Mutating a minibinder against a MarR family regulator

The target is a bacterial transcriptional regulator of the MarR family.

Target sequence: MNHDRRYVLLLSNAQKRLRRHLEARAEAQAGISLVQAGALFALLRQDGALSTEVASQLDIAPSAMTGLADRMLRAGLLERRVDEQDKRINRLWLTTHGREVAALAQGELAPLNQTLAEGFSSEEMQVVSRWLTAVAQRFA

Starting binder: SELERYVNRVNRIQIAQVARALRRWRRASARYPPDSPQVKAAKKEAEWILRGFLSIQDNFLRQLREAGSPQEFIRKVERLRAATAAILEWVRSQ

Modelled complex:
Amino acid sequence: MNHDRRYVLLLSNAQKRLRRHLEARAEAQAGISLVQAGALFALLRQDGALSTEVASQLDIAPSAMTGLADRMLRAGLLERRVDEQDKRINRLWLTTHGREVAALAQGELAPLNQTLAEGFSSEEMQVVSRWLTAVAQRFA
Amino acid sequence: SELERYVNRVNRIQIAQVARALRRWRRASARYPPDSPQVKAAKKEAEWILRGFLSIQDNFLRQLREAGSPQEFIRKVERLRAATAAILEWVRSQ
Repeated sequence: MNHDRRYVLLLSNAQKRLRRHLEARAEAQAGISLVQAGALFALLRQDGALSTEVASQLDIAPSAMTGLADRMLRAGLLERRVDEQDKRINRLWLTTHGREVAALAQGELAPLNQTLAEGFSSEEMQVVSRWLTAVAQRFA
Repeated sequence: SELERYVNRVNRIQIAQVARALRRWRRASARYPPDSPQVKAAKKEAEWILRGFLSIQDNFLRQLREAGSPQEFIRKVERLRAATAAILEWVRSQ
């Protein structure tokens, strides 16, 4: 009983504190929100991605993705280009400024991951990663 | 090349970030005791930024080597990485 409730509370509390910290750092270092950093990383992996592909990677609704993309366009982080084969399809591309901001945000990943793993072995962290992935998939 | 220009631009921004972090740590050390929260926080921030920069440099070196970039440019980035690593070790030793 208490064991099961401990996992949910532990995960919720850890996520809340980590998210608060990450939002503050993203704003301070790159002037962006955490979800904007996620979108930049998605486009670093696949520049010219469909808006729906980015939304899926971020696990956000299409309406939220539309608002996010509009804000990033106004901030000069990305540009929208119409697909040549289907003019109703828009693809998102990083600007030069967007790629620089994305690189600054990437600089946060290594020290963050090192801090998250502090006190744990590589094998232990592999178990944690496997568990978190499984939880996300079970409630997809 | 586009990759070289991108690498130079990011490295310039990151060098400025490191310089600012080290300045903040120096100023905190002048104003507060060495074991104060303010000095400890400034030191940890400098270490964080330096570790991030090392990771970015490693990614750049991998990309430059895969692209067959000029060896002179690769060596320039390698020297910057070595200097960054030395600064991080110095910060940790303080």

Every verdict on binding here is computed from the interface of a predicted structure, and nothing is measured.

Q: Binder R51, in helix 2, rests on target P111 and hydrogen bonds to target Q114. What does R51->I do?

A: Predicted affinity rises, and this candidate becomes the baseline. I51 gives up the hydrogen bond and covers target A110 and P111, a nonpolar patch that probably suits it better than arginine. Elsewhere, binder K44 gains a salt bridge to target E118, while binder I13 leaves target E100.

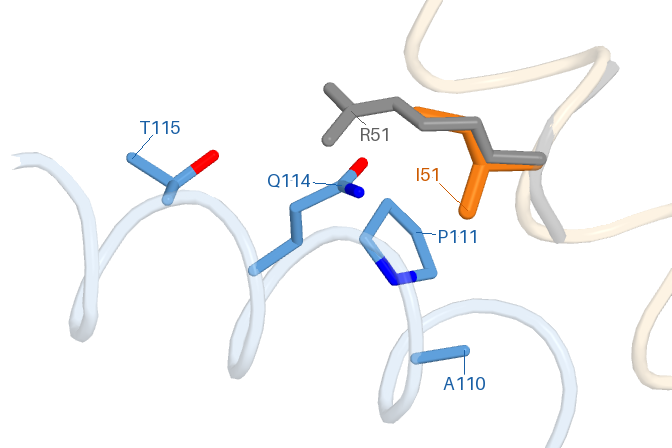
R51->I near target A110, P111 and Q114, with the old side chain gray, the new one orange and target residues blue. Throughout, dashed lines are the polar contacts of just the one model drawn; some don't hold up in repeat predictions, and the text doesn't count them.

Q: In helix 1, binder Q14 lies against target L104. How does Q14->Y fare?

A: It is computed to be highly favorable and joins the baseline. Y14 still meets L104, and its ring may cover the leucine better than an amide can. The model also gains a hydrogen bond from binder Y6 to the backbone of target R99, and contact between binder I56 and target Q106.

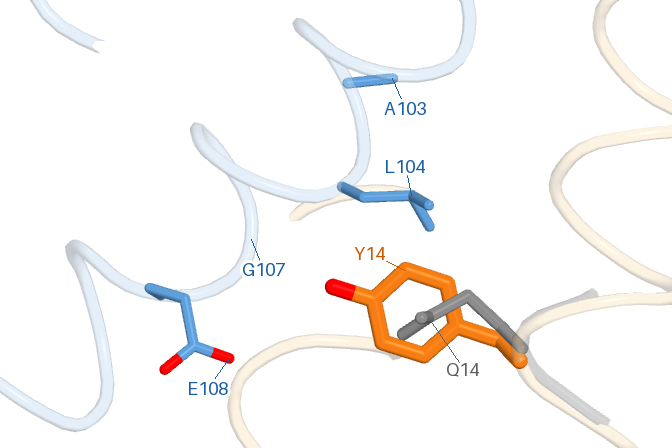
Q14->Y beside target A103, L104, G107 and E108.

Q: Binder K44 pairs with target E118. What follows from K44->Y?

A: The mutation is predicted to be very damaging, so K44 stays. The binder can no longer be placed reliably on the target, possibly because tyrosine offers no positive charge to the glutamate.

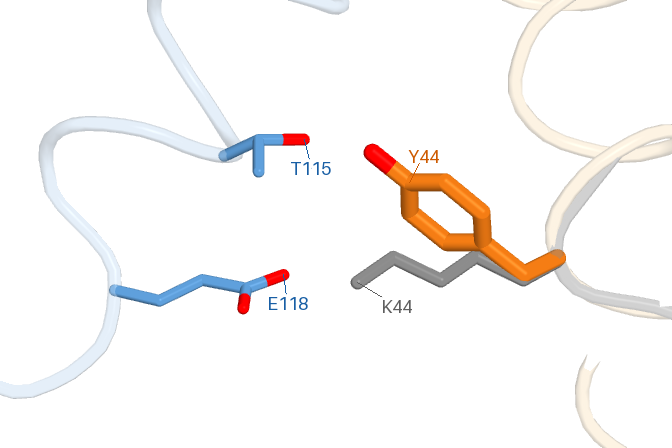
K44->Y laid onto the baseline pose, near target T115 and E118.

Q: Binder I56, in helix 2, sits against target A103, Q106 and G107. What about I56->Y?

A: This candidate underperforms badly in silico and is set aside. Y56 hydrogen bonds to Q106 but loses G107. Binder Y14 gains a hydrogen bond to the backbone of A103, while the binder's K44 salt bridge disappears. The added bonds apparently cannot make up for a disturbed fit.

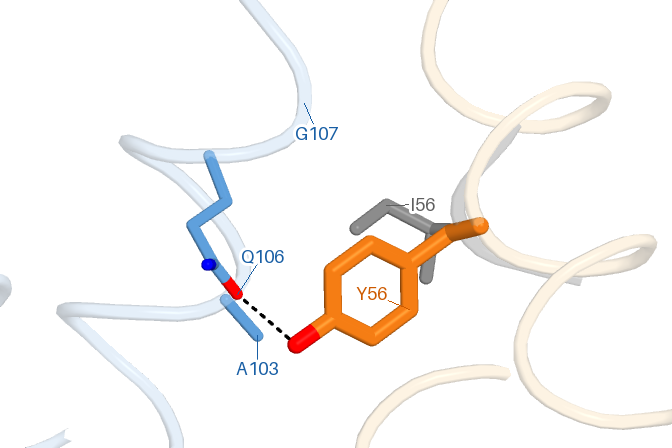
I56->Y against target A103, Q106 and G107.

Q: Binder Y14 leans on target L104. What happens when Y14->F removes its hydroxyl?

A: Predicted affinity falls sharply, and tyrosine is retained. No dependable binding arrangement emerges, so a ring alone seems insufficient. The contacts do not explain why, since Y14 shows no hydrogen bond to the target in the baseline.

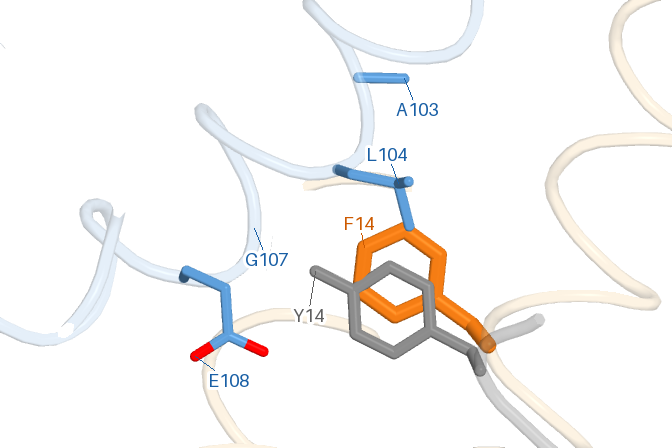
Y14->F beside target L104, G107 and E108.

Q: Binder I51 now touches target A110, P111 and Q114. How does I51->W compare?

A: It is computed to be strongly unfavorable, leaving I51 in place. Tryptophan keeps P111 and Q114 but, like the original arginine, misses A110. A compact hydrophobic side chain likely fits this patch better than a long or broad one.

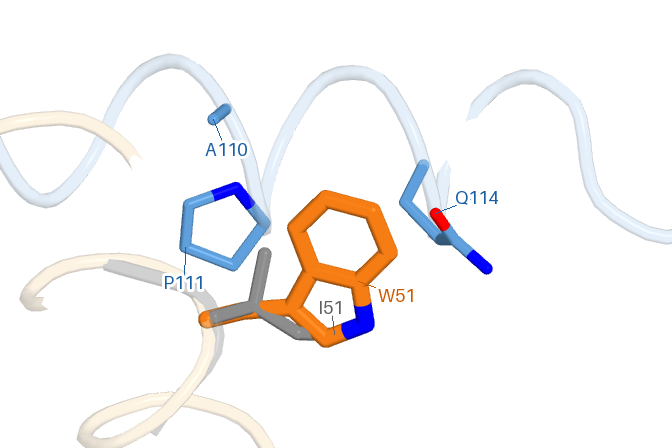
I51->W at target A110, P111 and Q114.

Q: Binder K44 forms a salt bridge with target E118. What is the effect of K44->T?

A: In silico it underperforms by a wide margin and is dropped. As with tyrosine, the binder's position becomes uncertain. The same result from a small and a large neutral residue suggests that lysine's charge matters.

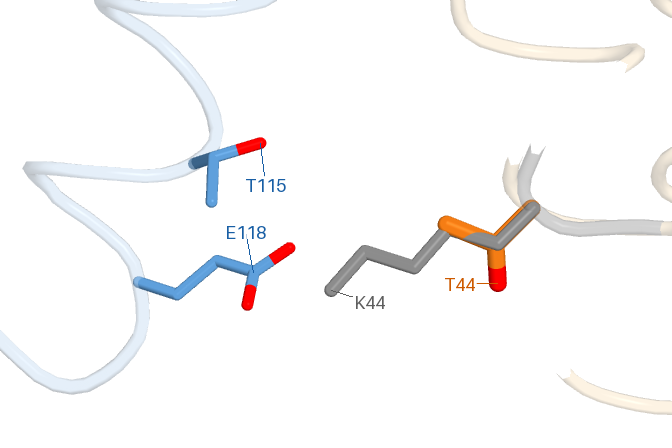
K44->T superimposed on the baseline pose, by target T115 and E118.

Q: Binder V10, in helix 1, nestles against target E100 and A103. Where does V10->S lead?

A: Predicted affinity falls steeply, so valine remains. Serine only grazes A103, and the binder's K44 salt bridge is lost, although binder Y14 gains a hydrogen bond to the backbone of target L104. Serine is probably too small and polar to replace valine's packing.

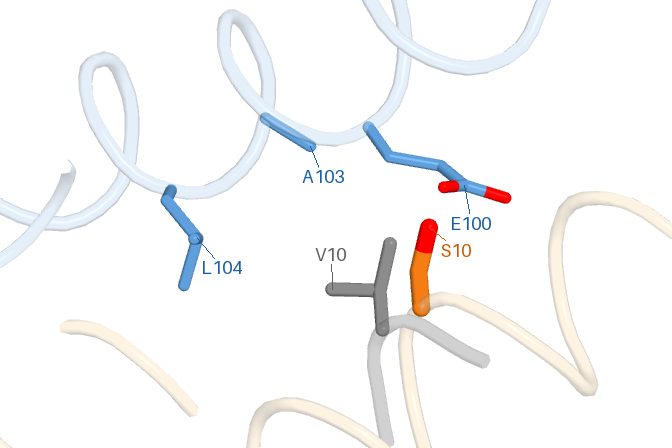
V10->S near target E100, A103 and L104.

Q: One turn away, binder Y6 contacts target R99 and E100 and hydrogen bonds to the R99 backbone. What does Y6->V bring?

A: It is predicted to be advantageous and is carried into the baseline. V6 touches both residues without the hydrogen bond. Binder E2 now hydrogen bonds to target T96, and binder F60 reaches target A103, so the smaller side chain may let the surfaces settle together.

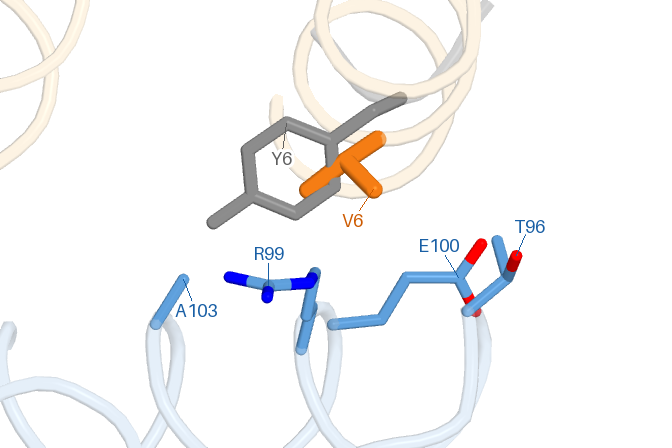
Y6->V among target T96, R99, E100 and A103.

Q: Binder W48, in helix 2, spans target R25, E108, P111, L112 and T115 and hydrogen bonds to E108. How does W48->T do?

A: The mutation is computed to be very unfavorable and is not kept. Threonine retains only the P111 contact, presumably leaving empty much of the space the indole ring fills.

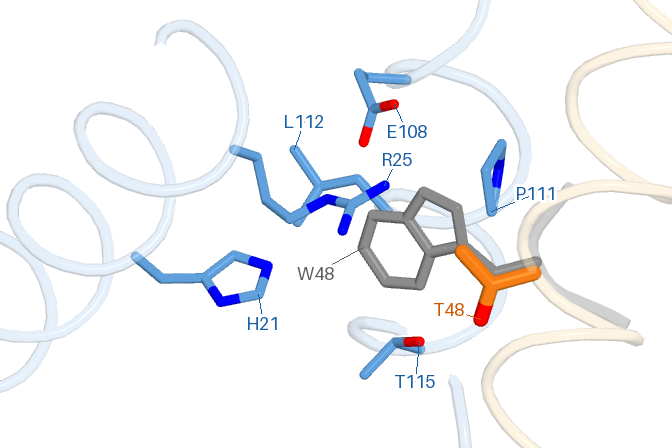
W48->T amid target R25, E108, P111, L112 and T115.

Q: What if W48->V puts a nonpolar side chain in that same site, between target R25, E108 and P111?

A: This candidate also greatly underperforms in silico, and W48 stays. Valine, too, reaches only P111. Hydrophobic character alone appears unable to replace tryptophan's breadth and its hydrogen bond donor.

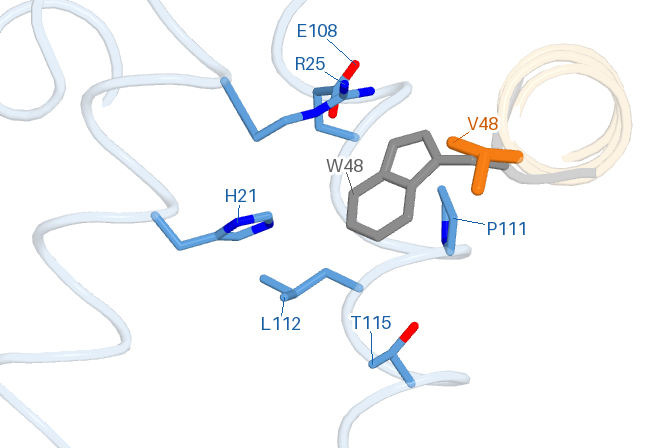
W48->V amid target R25, E108, P111, L112 and T115.

Q: Early in helix 1, binder E2 touches target T96 and hydrogen bonds to it. What comes of E2->Q?

A: It is predicted to be tolerated, with no clear gain, so the baseline keeps E2. Glutamine preserves both interactions, suggesting that the negative charge is dispensable.

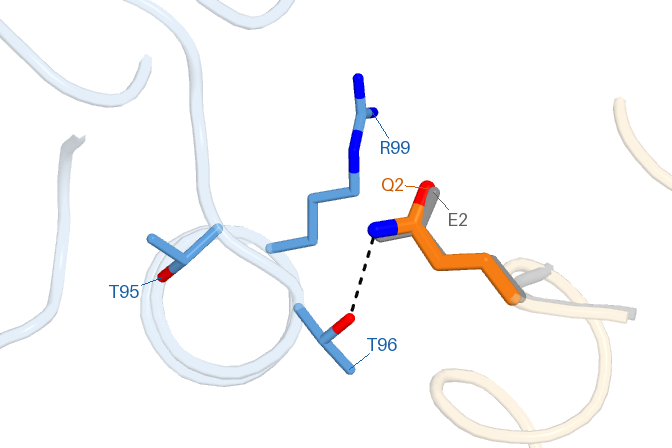
E2->Q next to target T95, T96 and R99.

Q: From helix 3, binder R92 hydrogen bonds to target Q114. How does R92->T turn out?

A: Predicted affinity holds about level, and the baseline is unchanged. T92 makes no consistent contact with the target, which implies that the arginine's bond contributes little.

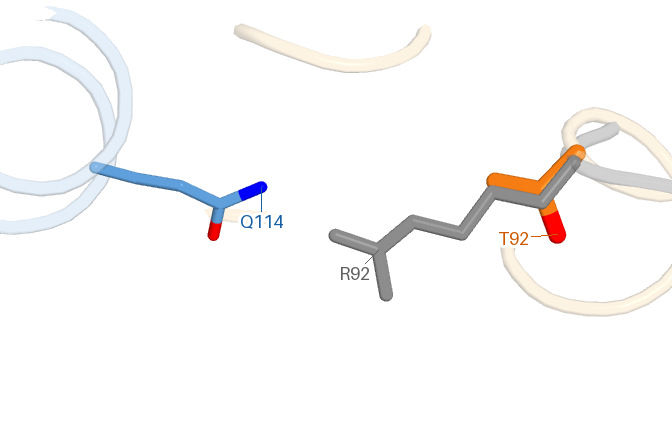
R92->T near target Q114.

Q: Binder G52, in helix 2, lightly brushes target G107 and P111. What does G52->D do?

A: It is predicted to be severely damaging, and glycine stays. The model yields no trustworthy placement of the binder. The helices probably approach too closely here to admit a side chain, especially a charged one.

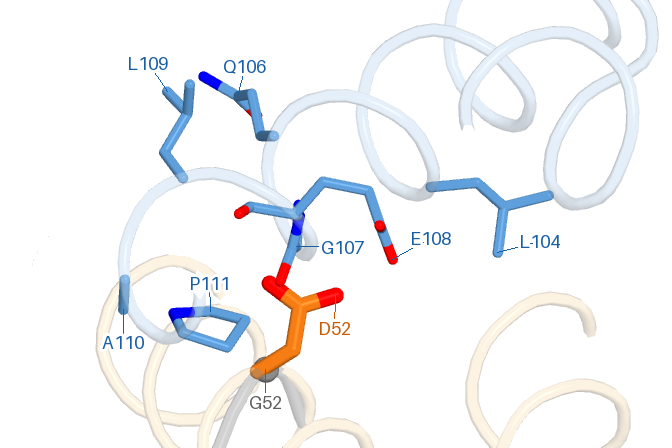
G52->D laid onto the baseline pose, facing target G107, E108 and P111.

Q: Binder R9, in helix 1, lies along target E100. How does R9->H compare?

A: The mutation is computed to be roughly neutral and is not carried forward. Histidine keeps the E100 contact, and binder N59 gains a hydrogen bond to target Q106. Arginine itself seems unnecessary here, despite the neighboring acid.

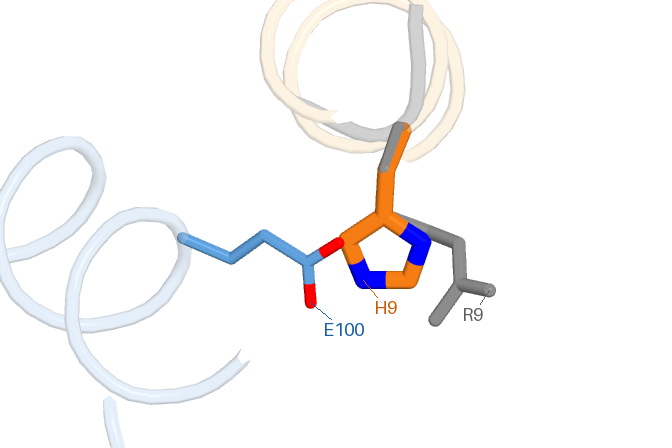
R9->H beside target E100.

Q: Binder V6 rests against target R99 and E100. What happens with V6->K?

A: Predicted affinity falls far below the baseline, which keeps V6. No reliable complex is modelled. Lysine could in principle pair with E100, but its length, or its charge beside R99, may prevent a close approach.

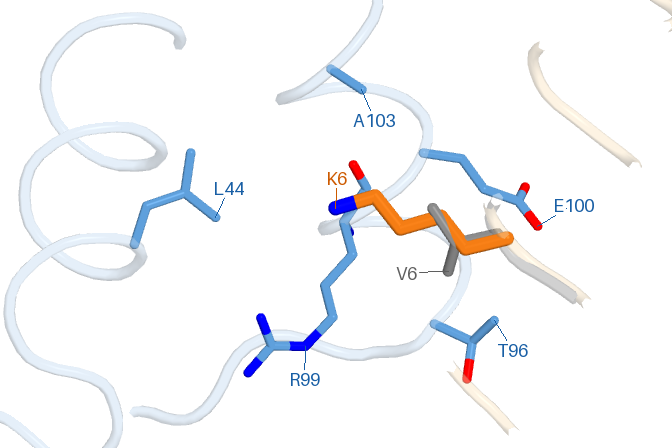
V6->K overlaid on the baseline pose, near target T96, R99, E100 and A103.

Q: Binder R92 offers a hydrogen bond to target Q114. What is the result of R92->L?

A: It performs about the same in silico, so R92 remains. Leucine, like threonine, has no lasting contact with the target, again suggesting a peripheral position.

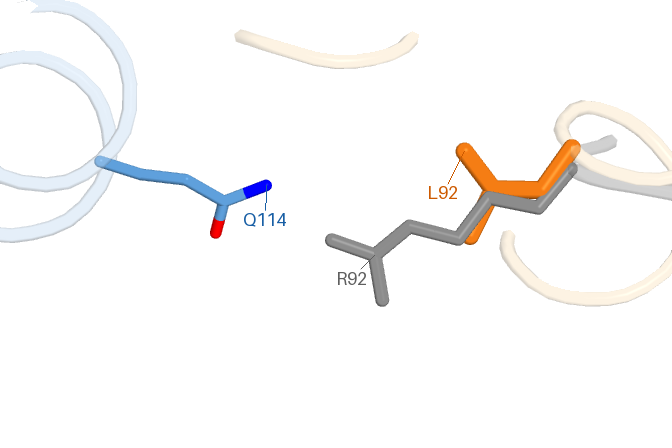
R92->L near target Q114.

The best candidate overall carries Y6->V, Q14->Y and R51->I, and it far outperforms the starting binder in silico, with a confidently modelled interface.

Final binder: SELERVVNRVNRIYIAQVARALRRWRRASARYPPDSPQVKAAKKEAEWILIGFLSIQDNFLRQLREAGSPQEFIRKVERLRAATAAILEWVRSQ

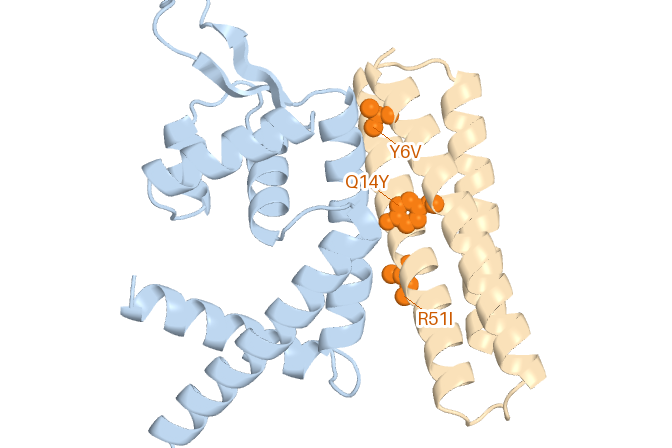
The whole final complex, with the target pale blue, the binder pale orange and the side chains that differ from the start as orange spheres.

The predictions favor a binder whose first two helices fit closely along the target from R99 to T115. In helix 2, they favor a broad, hydrogen-bonding W48 reaching target R25, E108 and P111, compact hydrophobic I51 and I56 over target A110 and G107 respectively, a tiny G52, and a positive K44 opposite target E118. In helix 1, they favor small nonpolar V6 and V10 near target R99, E100 and A103, and Y14, hydroxyl included, on target L104. Binder positions 2, 9 and 92 accept the substitutions tried.

The models disfavor large aromatics at binder positions 51 and 56, shrinking W48 or V10, neutralizing K44, and placing lysine at 6 or aspartate at 52. Across these candidates, predicted affinity seems to depend more on side chains of fitting size and character than on extra hydrogen bonds.